Q: How does a nanobody grip a site where aromatic and aliphatic side chains lie among acidic ones, spread over helices and loops? The target is a VapC toxin family PIN domain ribonuclease.

Target sequence: MGGRGVVRRQFVDSSFYYALAKEEDPNHQIAAAAAAHKDVMFCTSRYVLAETMSLLTKRASKRTALKIANDVILSVETCLLDVTTTDFVDAWHLFAQYPDWDFDLIDAISFALMHREGIERALTFDYHFEQMGFTALPG

Starting nanobody: QVQLVESGGGLVQPGGRLRLSCAASGFPSGIGNMQWYRQSPGTERELVAAIIGSRGHKDYGDSVKGRFTISRDNAKTTVYLEMNSLKPEDTATYYCSAIERLTQYWGRGTQVTVSS

This is the structural model for those sequences.
């Protein structure tokens, strides 16, 4: 970073992308405002992409799903993090370790990625990230 | 370093009430998930109640719903368990717990005994 400002990274969850994609969602305006911040690097994973595509195809339309994928998730400005075999194994152990908590395996993969990358903040409207002690935004 | 300190346990009669407290310290960003667990001899620990996130989402174990209430102070450093209509089956060691960045931390526990 020699003499350059530090870009903050935030991990983006499927609930955030869903709200951003659906104008009628109660969280849409809040999501749109958070997505407009220019001093943040938004990161996600192909598993979040897959979950977002599945949700939007079923609950909205494939056209809506493709629009958010092409305009936002797969844009060159989005940091698409690789999920390694080790990440997946770590996620599985996390998923199994907390049977009383209702986060799913895709959430657990996100947690493992955030841990490996040192990312403390997630853009999400679910409580699952706070459930595992991460900071949930937009607050 | 992280510490969780429980207090408020004791002996009460069936139908009685108790309030447990858990003071949390050493968490750099505050705590987004604090819980109460309990364990009787010969059993596994079970979740009693949790309070999660800045909005304070609350979960309860089925056996305590309607009788127990979890809450926390404004600074989110102390969590409480209000226990009403206590039954002999509630006799257990009660543990405060917190999760921060995938790590679950435990207090030492406080004994609650419900007996005539």
């Amino acid at each position: 970073m020699g003499g350059r400002g530090v870009v903050r990274r935030q991990f983006v969850d499927s609930s955030f992308y869903y709200a951003l994609a659906k104008e009628e969602d109660p969280n849409h305006q809040i999501a749109a405002a958070a997505a407009a911040h220019k001093d943040v690097m938004f990161c996600t994973s192909r598993y979040v992409l897959a979950e977002t595509m599945s949700l939007l195809t079923k609950r909205a339309s494939k056209r809506t799903a493709l629009k958010i994928a092409n305009d936002v998730i797969l844009s060159v400005e989005t940091c698409l993090l690789d999920v390694t075999t080790t990440d997946f194994v770590d996620a599985w152990h996390l998923f199994a370790q907390y049977p009383d908590w209702d986060f799913d395996l895709i959430d657990a993969i996100s947690f493992a990625l955030m841990h490996r990358e040192g990312i403390e903040r997630a853009l999400t409207f679910d409580y699952h990230f706070e459930q595992m002690g991460f900071t949930a935004l937009p607050g | 370093q992280v510490q969780l300190v429980e207090s408020g346990g004791g002996l009460v009669q069936p139908g009685g009430r108790l309030r447990l407290s858990c003071a949390a310290s050493g968490f750099p960003s505050g705590i987004g998930n604090m819980q109460w667990y309990r364990q009787s001899p010969g059993t596994e620990r079970e979740l009693v109640a949790a309070i999660i996130g800045s909005r304070g989402h609350k979960d309860y174990g089925d056996s305590v719903k309607g009788r127990f209430t979890i809450s926390r102070d404004n600074a989110k450093t102390t969590v409480y368990l209000e226990m009403n209509s206590l039954k002999p089956e509630d006799t257990a060691t009660y543990y405060c717990s917190a999760i921060e960045r995938l790590t679950q931390y435990w207090g030492r526990g406080t004994q609650v005994t419900v007996s005539s």

A: It has to cover the greasy patches while giving nearby polar groups partners. All structures and binding effects here are computed predictions, not laboratory measurements. Numbering is sequential along each chain, with no antibody scheme, and each candidate is compared with the incumbent, the best design so far.

Q: The binder's I99, in CDR3, rests against the target's Y98, W101 and M132. Does the I99->V candidate hold on more tightly?

A: Seemingly not; its predicted grip loosens, and no reliable pose emerges. Valine is one carbon shorter and may underfill this hydrophobic patch.

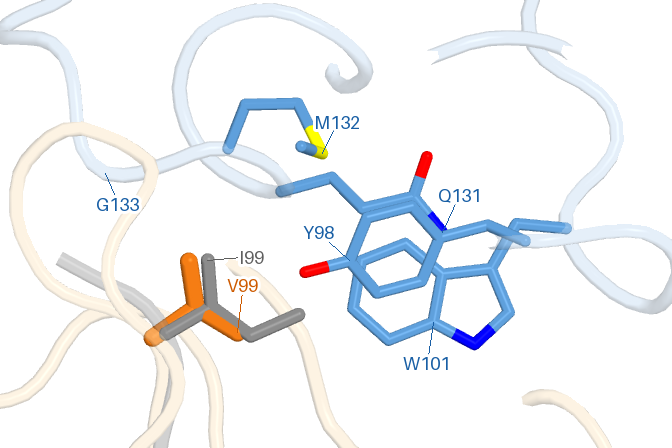
I99->V near the target's Y98, W101 and M132, with the old side chain gray, the new one orange and target residues blue. Here and below, any dashes link polar atoms that lie close in one sampled model; the description keeps to bonds found in a majority of the models.

Q: In CDR2, H57 leans on the target's Y127. Is H57->F worth pursuing for binding?

A: No, it is predicted to bind worse, with its placement uncertain. This position may prefer a side chain with some polarity.

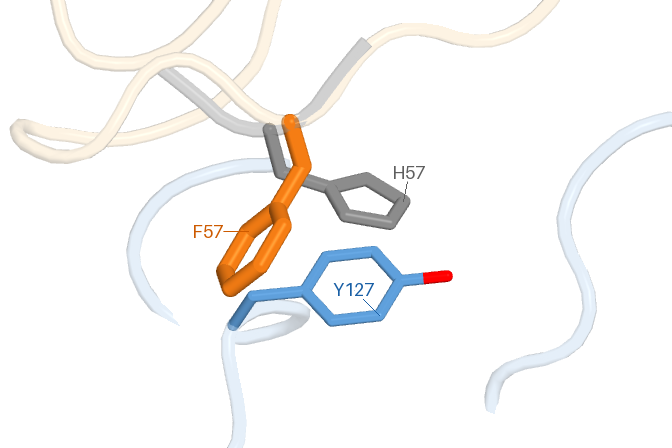
H57->F beside the target's Y127.

Q: G32, in CDR1, grazes the target's E130. Is G32->F worth synthesizing for tighter binding?

A: No, the prediction is weaker binding, with no dependable pose. A bulky nonpolar ring probably makes a poor neighbor for a carboxylate.

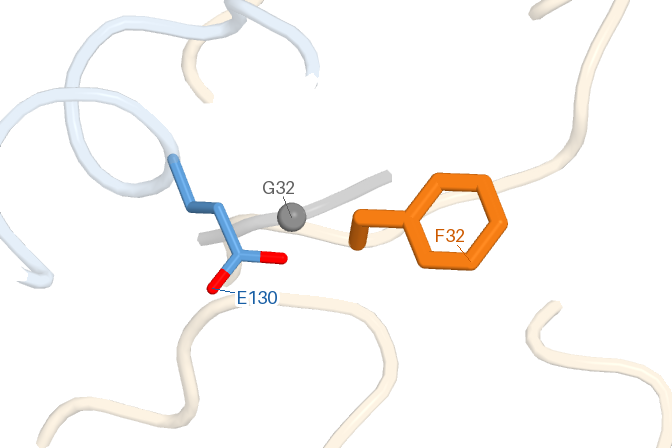
G32->F beside the target's E130.

Q: Back to I99, against the target's Y98, W101 and M132. True or false: I99->R would favor binding.

A: False; it is predicted to disfavor binding strongly. No clear pose results, but burying a long, charged side chain in that patch is likely costly.

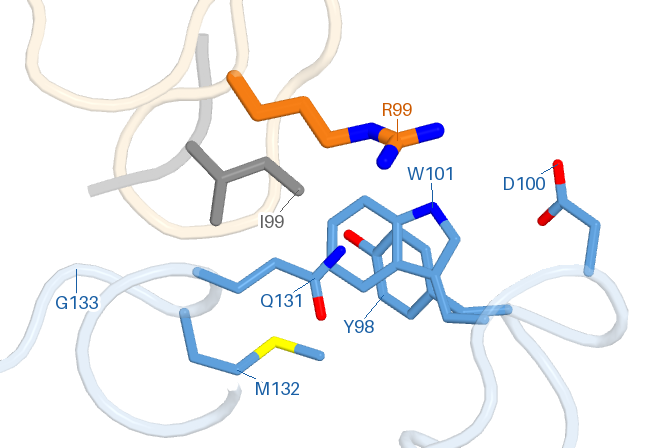
I99->R near the target's Y98, D100, W101 and M132.

Q: Q35, in CDR1, contacts the target's W101, and Q104, in CDR3, brushes its Y98. Could Q35->A with Q104->I give a tighter hold?

A: No, the modelled hold is far looser and the docking uncertain. Alanine may leave a gap beside the tryptophan, though the two effects cannot be separated.

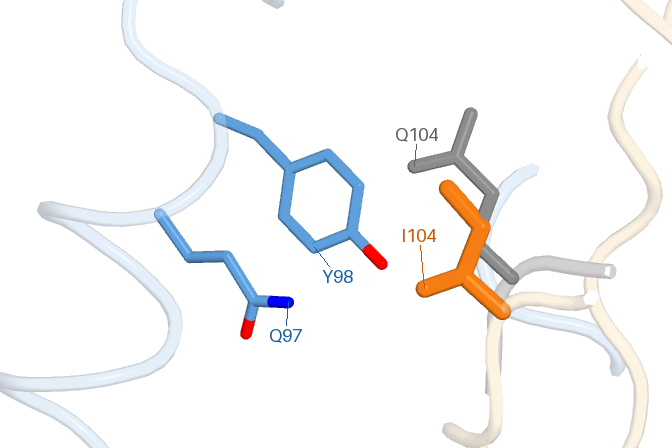
Q104->I near the target's Q97 and Y98.

Q: L102, in CDR3, nestles among the target's L94, F111, H115, M132 and F134, with a backbone hydrogen bond to M132. Would L102->Y bind more weakly or more strongly?

A: More weakly, the prediction says, without settling on a pose. Tyrosine may be too large and polar for this pocket.

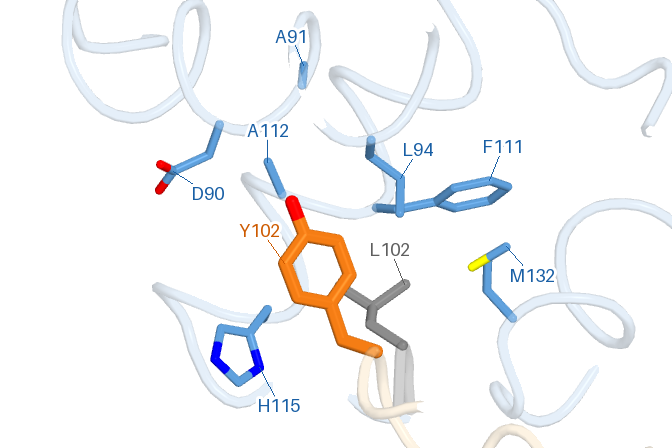
L102->Y near the target's L94, F111, H115 and M132.

Q: G53, in CDR2, skims the target's E130, while I99 meets its Y98, W101 and M132. Does the candidate with G53->K and I99->T hold on more tightly?

A: Seemingly not; the computed grip loosens and the pose is unresolved. Threonine puts a hydroxyl in a greasy spot, and lysine could strain a loop built around glycine, so either might be responsible.

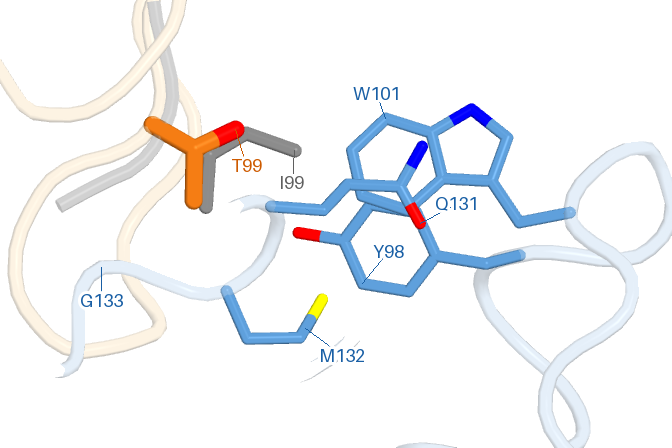
I99->T near the target's Y98, W101 and M132.

Q: Q104 has only glancing contact with the target's Y98. Is Q104->L worth pursuing?

A: No, predicted binding is worse, and no trustworthy pose appears. The contacts leave this unexplained, though both hydrophobic replacements here occur in weaker candidates.

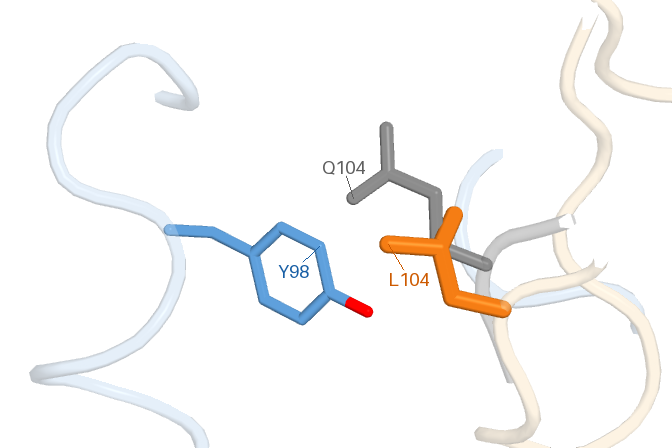
Q104->L beside the target's Y98.

Q: I52, in CDR2, touches the target's W101, Y127, E130 and Q131, and L102 fills the pocket around its L94 and F134. Is I52->L with L102->S worth synthesizing?

A: No, it is expected to bind worse, and its placement is doubtful. Serine probably leaves the pocket largely empty, but the changed branching at 52 could also matter.

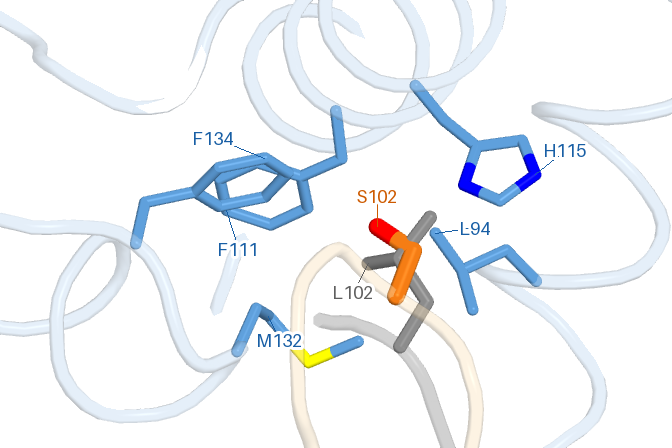
L102->S among the target's L94, F111, H115, M132 and F134.

Q: I52 has those same neighbors, and E100, in CDR3, lies at the edge of the target's M132 and G133. True or false: I52->Y with E100->L would favor binding.

A: False; the pair is predicted to disfavor it, with no firm pose. Tyrosine may crowd its neighbors, although neither substitution appears alone.

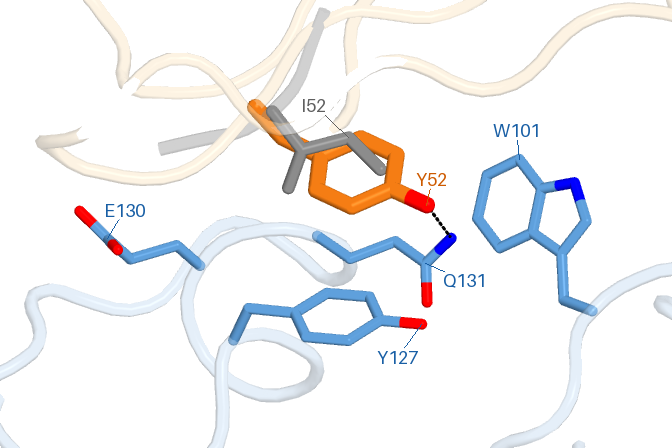
I52->Y near the target's W101, Y127, E130 and Q131.

Q: Could I99->M, replacing the isoleucine against the target's Y98, W101 and M132, give a tighter hold?

A: No, the predicted hold is looser and the pose unclear. Methionine is hydrophobic but flexible and unbranched. Together with the other replacements, this suggests that isoleucine's particular size and shape matter.

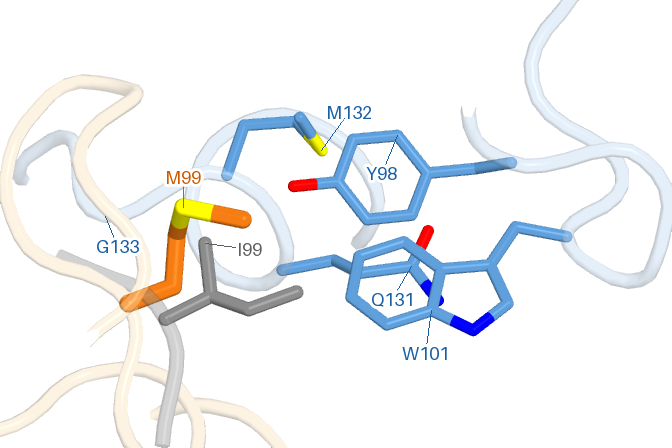
I99->M near the target's Y98, W101 and M132.

Q: L102 contacts the target's L94, F111, H115, M132 and F134. Would L102->I bind more weakly or more strongly than the incumbent?

A: More strongly, by prediction, so it becomes the incumbent. Isoleucine keeps the target's L94, H115 and F134 and the backbone bond to M132, while losing its packing against F111 and M132. Its backbone gains a hydrogen bond to the target's Y98. Branching closer to the main chain may reseat the loop while preserving aliphatic bulk.

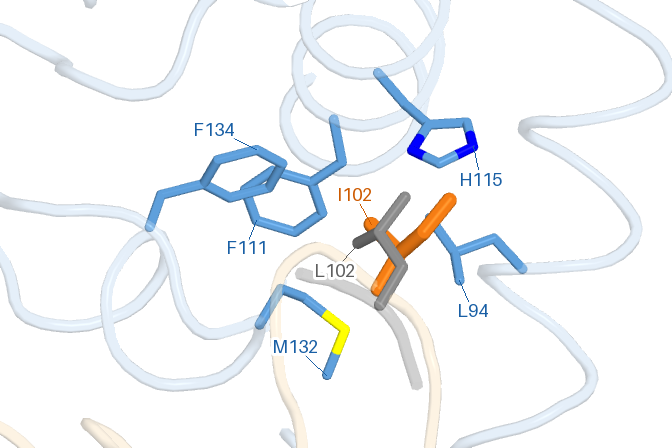
L102->I among the target's L94, F111, H115, M132 and F134.

Q: With I102 in place, Q35 still lies against the target's W101. Does the Q35->N candidate hold on more tightly?

A: Seemingly yes; its predicted grip tightens, and it is the new incumbent. N35 keeps that contact. The binder's framework Y37 gains a hydrogen bond to the target's D100, while I52 loses touch with W101. The shorter amide may let this target loop settle nearer the framework.

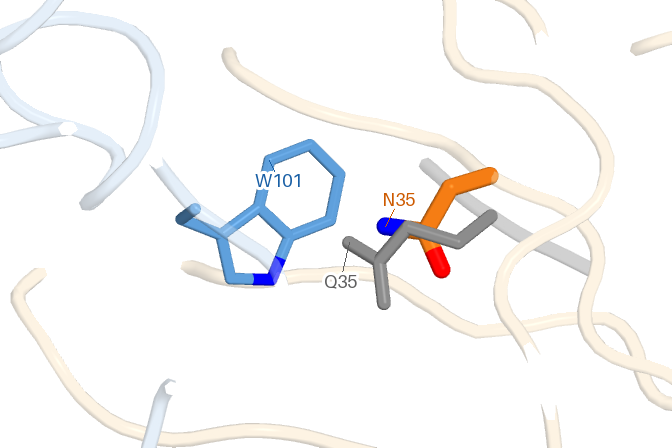
Q35->N beside the target's W101.

Q: The binder's E100 grazes the target's M132 and G133. Its R101 rests on the target's E120 and F134, and bonds backbone to backbone with M132. Is E100->K with R101->G worth pursuing?

A: No, it is predicted to bind far worse, with no credible pose. Glycine removes a positive side chain beside the target's E120 and may slacken CDR3, but the charge reversal at 100 could contribute too.

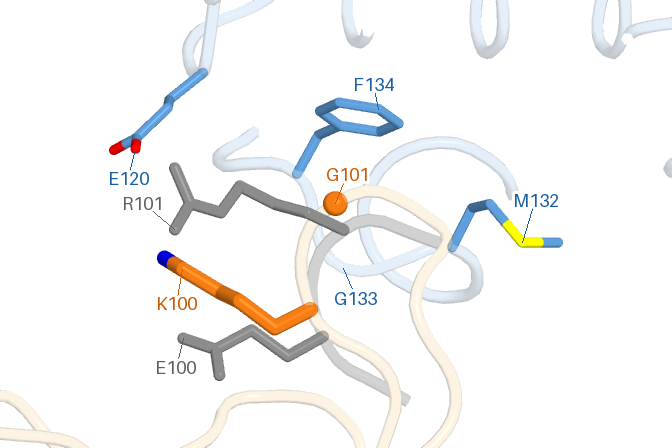
E100->K and R101->G near the target's E120, M132, G133 and F134.

Q: G32 lightly touches the target's E130 and G133, and H57 lies on its Y127. Is G32->N with H57->R worth synthesizing?

A: Likely yes; predicted binding improves, and both carry forward. N32 presses against the target's E130 and hydrogen-bonds to the backbone of its F134. R57 stays on Y127, while the binder's I99 loses contact with Y98. Asparagine offers a hydrogen bond that phenylalanine cannot, and arginine may suit an aromatic ring with acidic residues nearby. Neither can be credited alone.

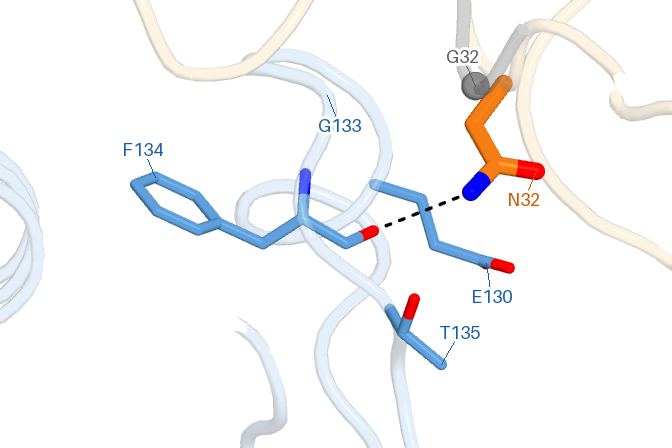
G32->N near the target's E130, G133, F134 and T135.

Q: Which design is best overall?

A: The one combining G32->N, Q35->N, H57->R and L102->I. It is predicted to bind far better than the start, with moderate confidence in its interface.

Final sequence: QVQLVESGGGLVQPGGRLRLSCAASGFPSGINNMNWYRQSPGTERELVAAIIGSRGRKDYGDSVKGRFTISRDNAKTTVYLEMNSLKPEDTATYYCSAIERITQYWGRGTQVTVSS

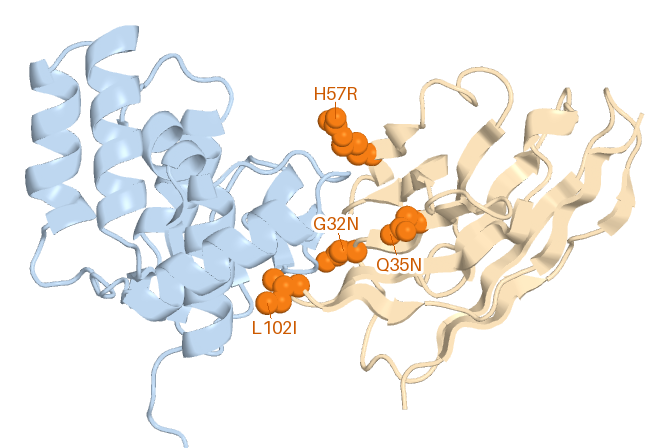
The whole final complex, with the target pale blue, the binder pale orange and the changed side chains as orange spheres.

Q: What does this target want from a binder?

A: The predictions favor isoleucine at binder position 99, against the target's W101 and M132, and at 102, against its L94, H115 and F134. Binder residues 101 and 102 both hydrogen-bond to the backbone of the target's M132, and R101 forms a salt bridge with its E120.

The binder's N33, N35, Y37, L47 and A50 surround the target's W101, with the shorter amide preferred at 35. I52 and R57 cover the target's Y127. Polar groups secure the rim: N32 and N33 bond to the target's backbone, Y37 to its D100, and the backbones of S54 and Q104 to its E130 and Y98.

The predictions argue against replacing I99, especially with arginine, and against phenylalanine at 32 or 57, tyrosine at 102 and leucine at 104. Shrinking 35 to alanine, 101 to glycine or 102 to serine, or changing I52, also looks unfavorable, though that evidence comes only from paired substitutions.